The binder, a nanobody, covered a patch near the N-terminus of an EndoU domain-containing protein, formed by one face of a helix and the loops on either side. All structures and outcomes described here were computed, and none came from an assay.

Target sequence: MAEPNSYVDIIPLEISQHILYGDGSGSGGHMWPGQQGKSVFPQSWGADKIIHHIGDIATCPKTTWYVQTGSGETYTRRGDPAKWVAFEVRGGVRIRVIYQPAIGKVITAFPDDTPMPSLKKI

Starting nanobody sequence: QVQLQESGGGLVQAGGSLRLSCAASGTSVSTNASGWYRQAPGKERELVAGIFTVGVTMYADSVKGRFTISRDNAKNTVYLQMNSLKPEDTAVYYCAVHDLRKVGYRYGYTYWGQGTQVTVSS

The predicted pose of the binder on its target:
Amino acid sequence: MAEPNSYVDIIPLEISQHILYGDGSGSGGHMWPGQQGKSVFPQSWGADKIIHHIGDIATCPKTTWYVQTGSGETYTRRGDPAKWVAFEVRGGVRIRVIYQPAIGKVITAFPDDTPMPSLKKI
Amino acid sequence: QVQLQESGGGLVQAGGSLRLSCAASGTSVSTNASGWYRQAPGKERELVAGIFTVGVTMYADSVKGRFTISRDNAKNTVYLQMNSLKPEDTAVYYCAVHDLRKVGYRYGYTYWGQGTQVTVSS
Repeated sequence: MAEPNSYVDIIPLEISQHILYGDGSGSGGHMWPGQQGKSVFPQSWGADKIIHHIGDIATCPKTTWYVQTGSGETYTRRGDPAKWVAFEVRGGVRIRVIYQPAIGKVITAFPDDTPMPSLKKI
Repeated sequence: QVQLQESGGGLVQAGGSLRLSCAASGTSVSTNASGWYRQAPGKERELVAGIFTVGVTMYADSVKGRFTISRDNAKNTVYLQMNSLKPEDTAVYYCAVHDLRKVGYRYGYTYWGQGTQVTVSS
């Protein structure tokens, strides 16, 4: 299993902190046991496995990306970096990954098996 | 006002050791992720080692087994112990504290030290 740092270029340290352990405000924290109200990765997954699966989704050529903000380009009309989202299964878990192509970074990720929203495919 | 004061850099022979220190004020190393980064001439700045709020650490592949990040919460200080130094470790080393509060964009706010030169002679 790759160490969490093997994807540091696309998943910065502060994003890994947010996803795994949260940011002190109640946001993030999806590593078991998770913060209250958060979807939680399986208890058997360590930090390195969580980051590996997110990094694999974000770098896999077959990943399907959808528009979360903007119109499919790298910036919104207002000039903000656009957000793209993927919903991919790894290890039996459907994972939502939010990515900003203008910056080249994952913003957040968490388990998400809620009904797929109607989003424009990239 | 946040200040990060780095110390401990210098000139050392290949195979030698150095210990870098980063004393923080105005921000907390116990409630934020912290890291050591380095930048060699003509290269982009890269993460060397990180430490999460829960104390879990991560390392660049190039330094695993040779470098150790640690912190002292009572002194609000982050350390990097660098052993078995190689000429390719020559760089300016920067301490960073990643303030996890949301500031404008999704990712947090990063405070940087001024940098300390590490030069490893062959």

Residues are numbered sequentially along each chain, not by an antibody scheme. The target's helix presented L13, E14, S16, Q17 and Y21, flanked by loop residues P4, N5, V8 and D23. Each variant was built on and compared with the best design so far, called the template. All replacements were in the binder.

## Variant 1: G50F and R106H

With G50F and R106H, the target was predicted to be held far more weakly, and no reliable binding arrangement emerged. G50 in CDR2 had only grazed the target's L13, while R106 in CDR3 had no stable contact. A phenyl ring may have found no room beside L13, though the two effects were not separated.

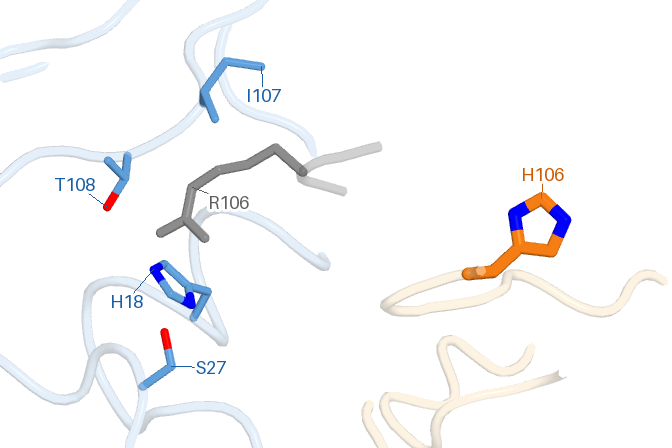
R106H overlaid on the template's pose near target H18, S27, I107 and T108, with the old side chain gray, the new one orange and target residues blue. Throughout, dashed lines are the polar contacts of just the one model drawn; a bond that most other predictions lack is treated as absent in the text.

## Variant 2: A33H and V54M

The verdict on A33H with V54M was a large predicted destabilization of binding. A33 in CDR1 had rested against the target's L13 and Q17, and V54 in CDR2 against Y21. Both replacements added bulk at existing contacts, which might explain why the model could no longer place the binder with confidence.

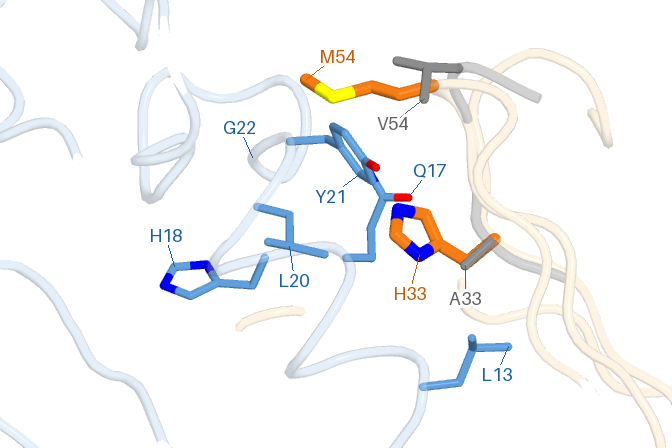
A33H and V54M overlaid on the template's pose, with target L13, Q17 and Y21.

## Variant 3: Y107M and T110Y

Following Y107M and T110Y, the binder was expected to bind far less tightly, and its position became uncertain. These CDR3 residues had merely brushed the target, Y107 at I15 and T110 at E14. Such marginal contacts did not explain the loss.

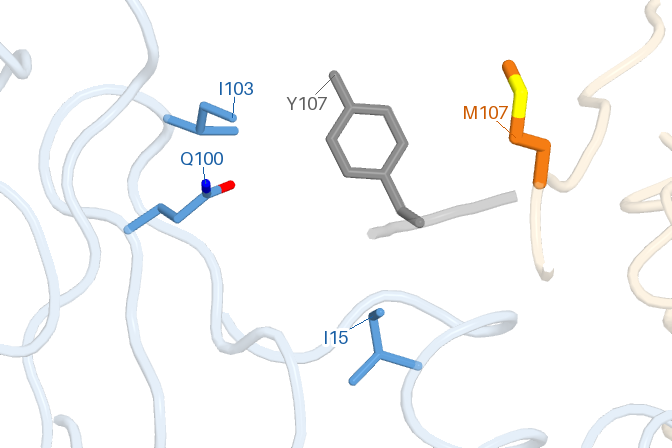
Y107M overlaid on the template's pose, with target I15, Q100 and I103.

## Variant 4: F52H and Y59T

Against F52H and Y59T, the template remained much the better predicted binder. F52 in CDR2 had lain across the target's L13, S16, Q17 and Y21, while Y59 had hydrogen-bonded to N5 through its backbone. No dependable complex was obtained, plausibly because the smaller, polar histidine covered the helix poorly.

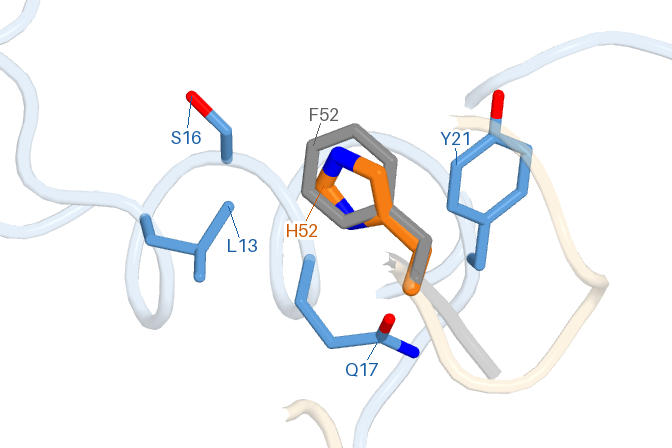
F52H overlaid on the template's pose, with target L13, S16, Q17 and Y21.

## Variant 5: F52W and L100G

With F52W and L100G, the modelled hold on the target was far weaker, and the binder found no settled position. Tryptophan enlarged the ring facing the helix, while glycine removed a CDR3 side chain that had contacted the target's E14, Q17 and D23. Crowding, lost packing or a looser loop could each have contributed.

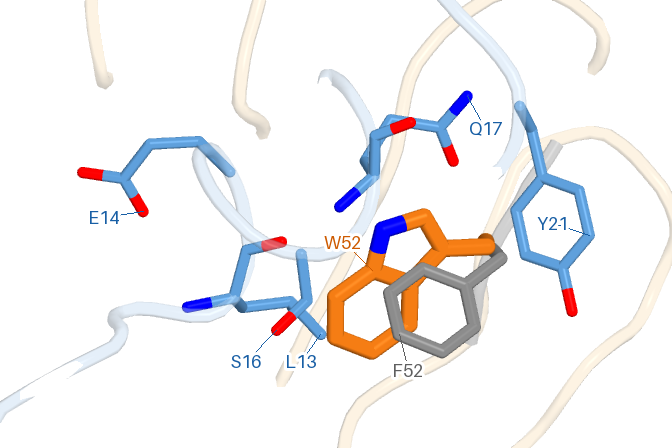
F52W overlaid on the template's pose, with target L13, E14, S16, Q17 and Y21.

## Variant 6: A33Y and Y59L

A33Y with Y59L was computed to be strongly destabilizing for binding, leaving no trustworthy pose. The bond from Y59 to the target's N5 had used the backbone, which leucine could also supply. Suspicion therefore fell on position 33, where a rigid ring may not have fitted against L13 and Q17.

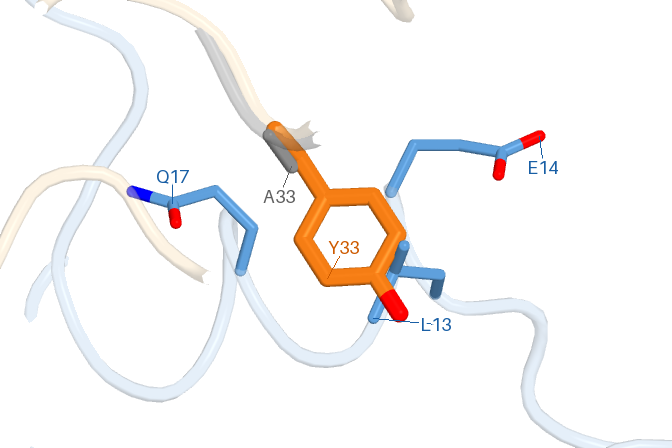
A33Y overlaid on the template's pose, with target L13, E14 and Q17.

## Variant 7: A33L and R106T

Following A33L and R106T, the binder was predicted to bind about as tightly as the template, which was retained. L33 kept contact with the target's L13 but exchanged Q17 for E14, and T106, like the arginine, made no lasting contact.

The binder shifted. Its framework residue L47 reached L13, while M58 left N5, L100 left E14, and H98 lost its hydrogen bond to E14. Position 33 thus seemed to accept a flexible aliphatic side chain more readily than a ring, though without net gain.

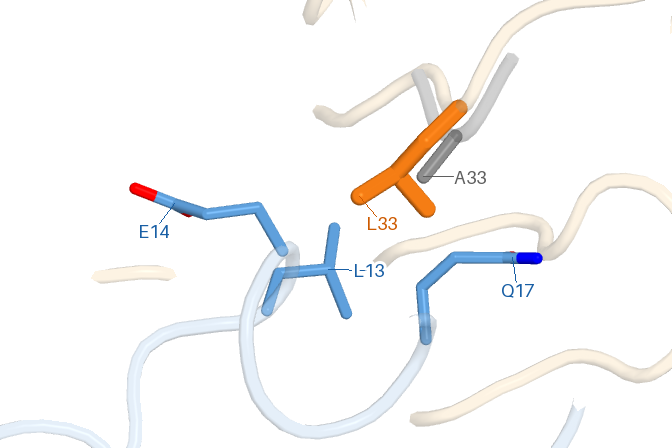
A33L beside target L13, E14 and Q17.

## Variant 8: H98R and Y105R

Compared with H98R and Y105R, the template was by far the stronger predicted binder. H98 in CDR3 had contacted the target's L13 and E14 and hydrogen-bonded to the latter, whereas Y105 had only skimmed D80 and P81. Arginine at 98 might have paired with E14, yet no convincing complex formed. Its length and charge perhaps suited the neighbouring L13 poorly.

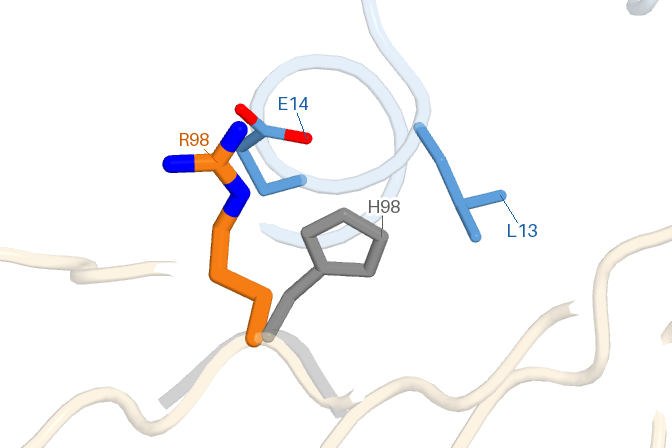
H98R overlaid on the template's pose, with target L13 and E14.

## Variant 9: Y59Q and Y107K

With Y59Q and Y107K, the target was predicted to be held more tightly, and this variant became the template. The backbone hydrogen bond from position 59 to the target's N5 dwindled to a faint contact, and K107 made no regular contact where tyrosine had grazed I15. The contacts did not account for the gain, although neither tyrosine appeared to be needed.

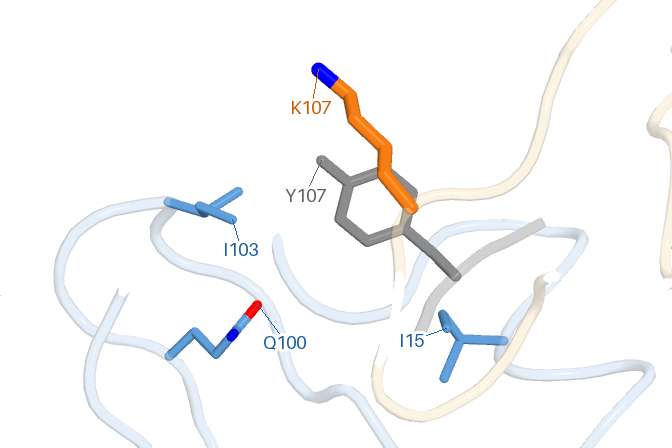
Y107K near target I15, Q100 and I103.

## Variant 10: G35R and L100M

The computed verdict on G35R with L100M was severe destabilization of binding, with no credible pose. G35 in CDR1 had lain just within reach of the target's L13, and L100 against Q17 and D23. Methionine was a fairly conservative replacement, so a large, charged arginine beside L13 was the likelier cause.

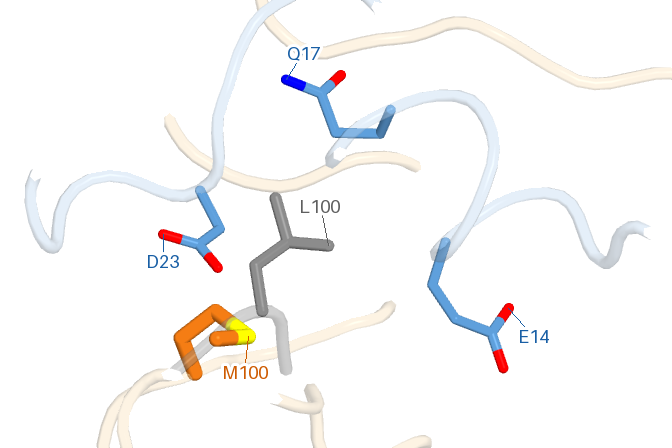
L100M overlaid on the template's pose, with target E14, Q17 and D23.

## Variant 11: G35S and G50D

Following G35S and G50D, the binder was expected to bind much less tightly and could not be placed reliably. Both glycines had bordered the target's L13, and their lack of side chains may have left a hollow for it. Polar groups there, especially a charged aspartate, would be costly to bury.

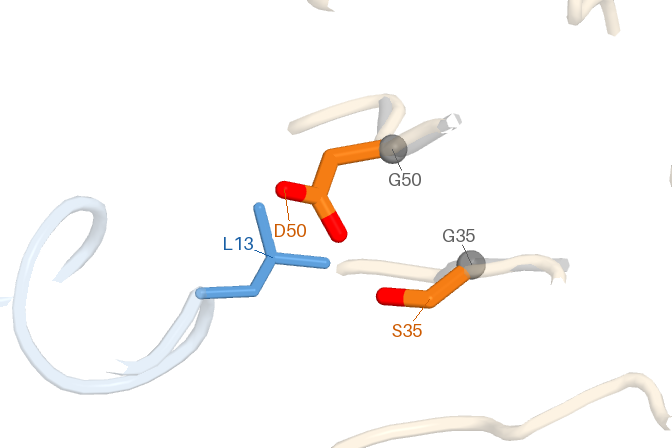
G50D and G35S overlaid on the template's pose, with target L13.

## Variant 12: G50N and V56A

Set against G50N and V56A, the template remained far superior in predicted binding, and the variant's pose was unresolved. Alanine shortened a CDR2 side chain that had leaned on the target's Y21, while asparagine added bulk next to L13. Aromatic, acidic and neutral polar residues at 50 had now all accompanied large losses, suggesting a lack of space.

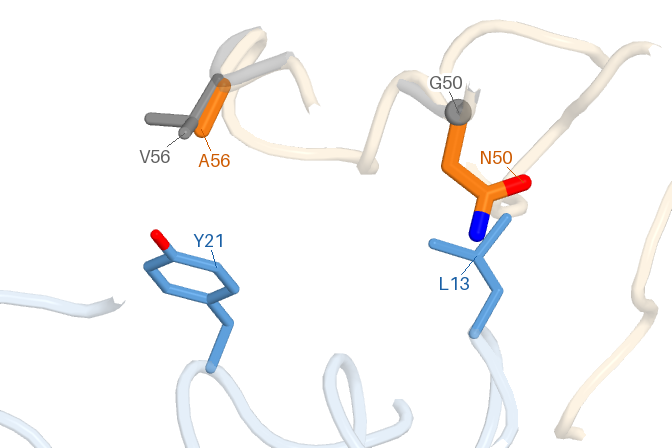
V56A and G50N overlaid on the template's pose, with target L13 and Y21.

## Variant 13: H98L and Y105R

With H98L and Y105R, the target was predicted to be held far more tightly, and both replacements joined Y59Q and Y107K in the template. In this background H98 had contacted and hydrogen-bonded to the target's E14. Leucine gave up that bond but packed against both L13 and E14, while position 105 had no persistent contact before or after.

The binder also shifted: F52 reached the target's L20, the Q59 backbone hydrogen-bonded to S6, and framework A60 met V8, while M58 left N5. Y105R had also been present in variant 8, so the contrast pointed to position 98, although the templates differed. Nonpolar cover for L13 was probably worth more than the hydrogen bond.

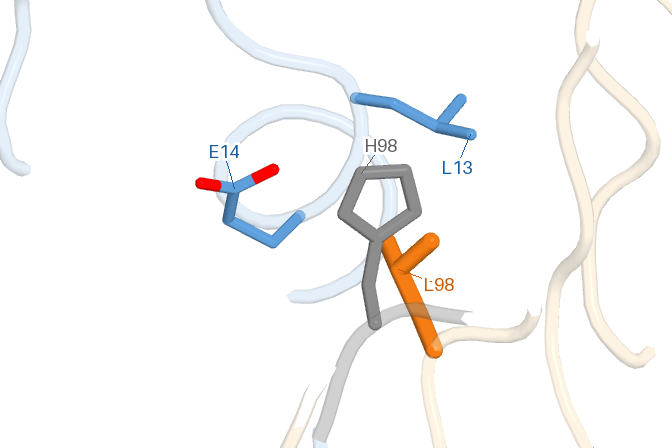
H98L beside target L13 and E14.

## Variant 14: L98R and K102R

L98R with K102R was predicted to be heavily destabilizing for binding, and no well-defined complex remained. K102 in CDR3 had made no sustained contact, and its replacement kept the charge. The loss more probably came from exchanging the leucine on the target's L13 and E14 for arginine, echoing variant 8.

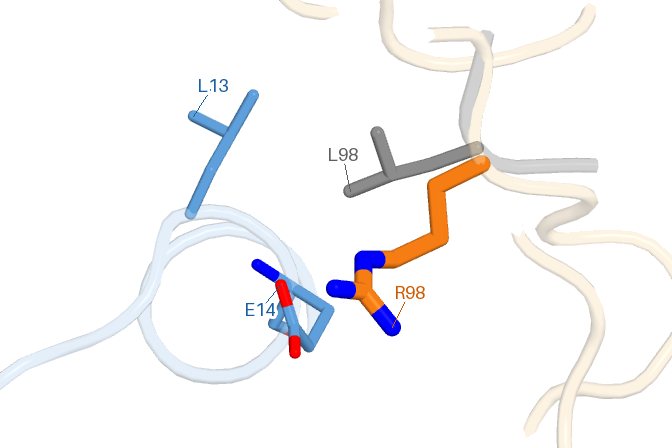
L98R overlaid on the template's pose, with target L13 and E14.

## Variant 15: S34R and V56I

Following S34R and V56I, modelled binding was far weaker and the binder's placement doubtful. S34 in CDR1 had lightly touched the target's L13, and V56 had rested on Y21. Isoleucine added only one carbon, so arginine disturbing the surroundings of L13 seemed the more likely explanation, though neither replacement was tested alone.

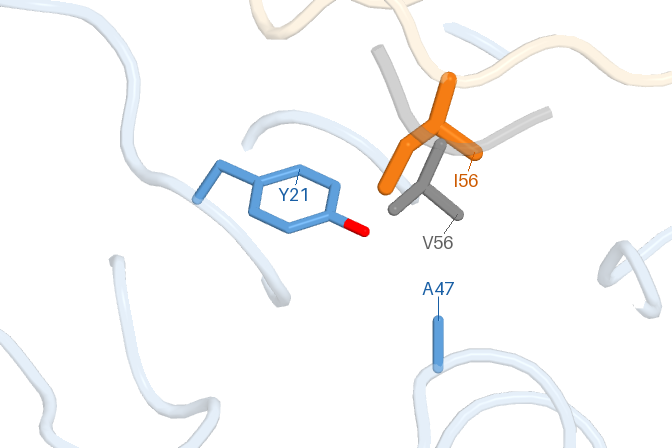
V56I near target Y21 and A47.

## Variant 16: G35Q and F52P

Beside G35Q and F52P, the template was again much the better predicted binder, and the variant had no reliable pose. Proline removed the ring spanning the target's L13, S16, Q17, L20 and Y21, and may have distorted CDR2. Glutamine put another polar side chain at position 35, next to L13.

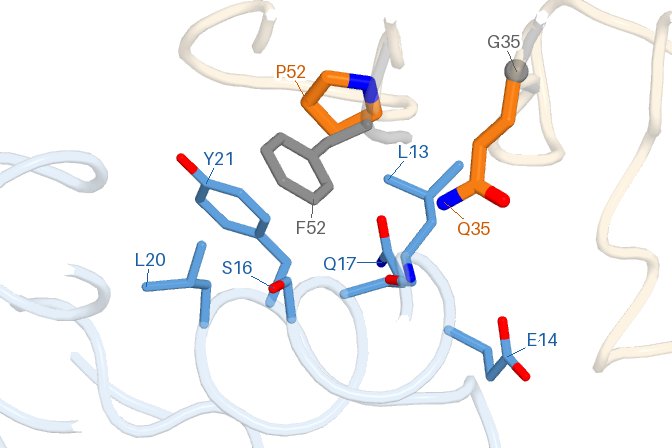
F52P and G35Q overlaid on the template's pose, with target L13, E14, S16, Q17, L20 and Y21.

## The resulting design

The best design overall was variant 13, carrying Y59Q, H98L, Y105R and Y107K. It was predicted to bind far better than the starting nanobody, with a confidently modelled interface.

Final nanobody sequence: QVQLQESGGGLVQAGGSLRLSCAASGTSVSTNASGWYRQAPGKERELVAGIFTVGVTMQADSVKGRFTISRDNAKNTVYLQMNSLKPEDTAVYYCAVLDLRKVGRRKGYTYWGQGTQVTVSS

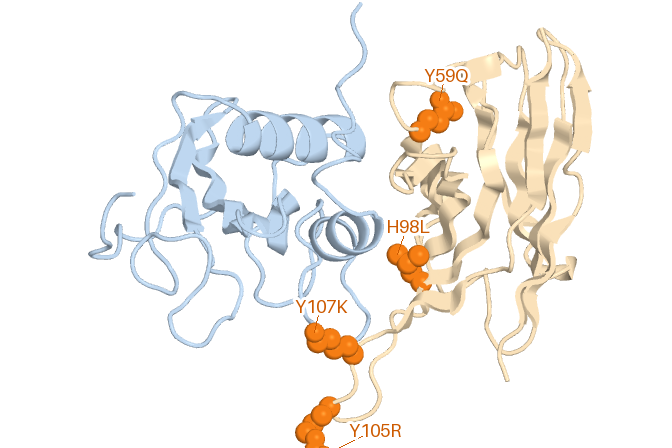
The whole final complex, with the target pale blue, the binder pale orange and side chains that differ from the start as orange spheres.

## What the target wanted from a binder

The predictions favored nonpolar cover for the target's helix. The binder's L47, F52, M58 and L98 surrounded L13, with phenylalanine at 52 extending along the helix to Y21. Valines at 54 and 56 lay against Y21, while A33 and L100 contacted Q17, the latter also reaching D23.

Polar residues supplied the hydrogen bonds. The binder's T53 bonded to the target's Q17, and at the N-terminal loop the Q59 backbone bonded to S6, D61 to N5 and S6, and K64 to the backbone of P4. Nearby, L47 and A60 covered V8.

Since replacements always came in pairs, the cautions remained inferences. The predictions favored keeping glycine at binder positions 35 and 50, phenylalanine at 52 and leucine at 98 and 100. They disfavored rings at 33, arginine at 34 or 98 and, more generally, added charge or rigid bulk around the target's L13.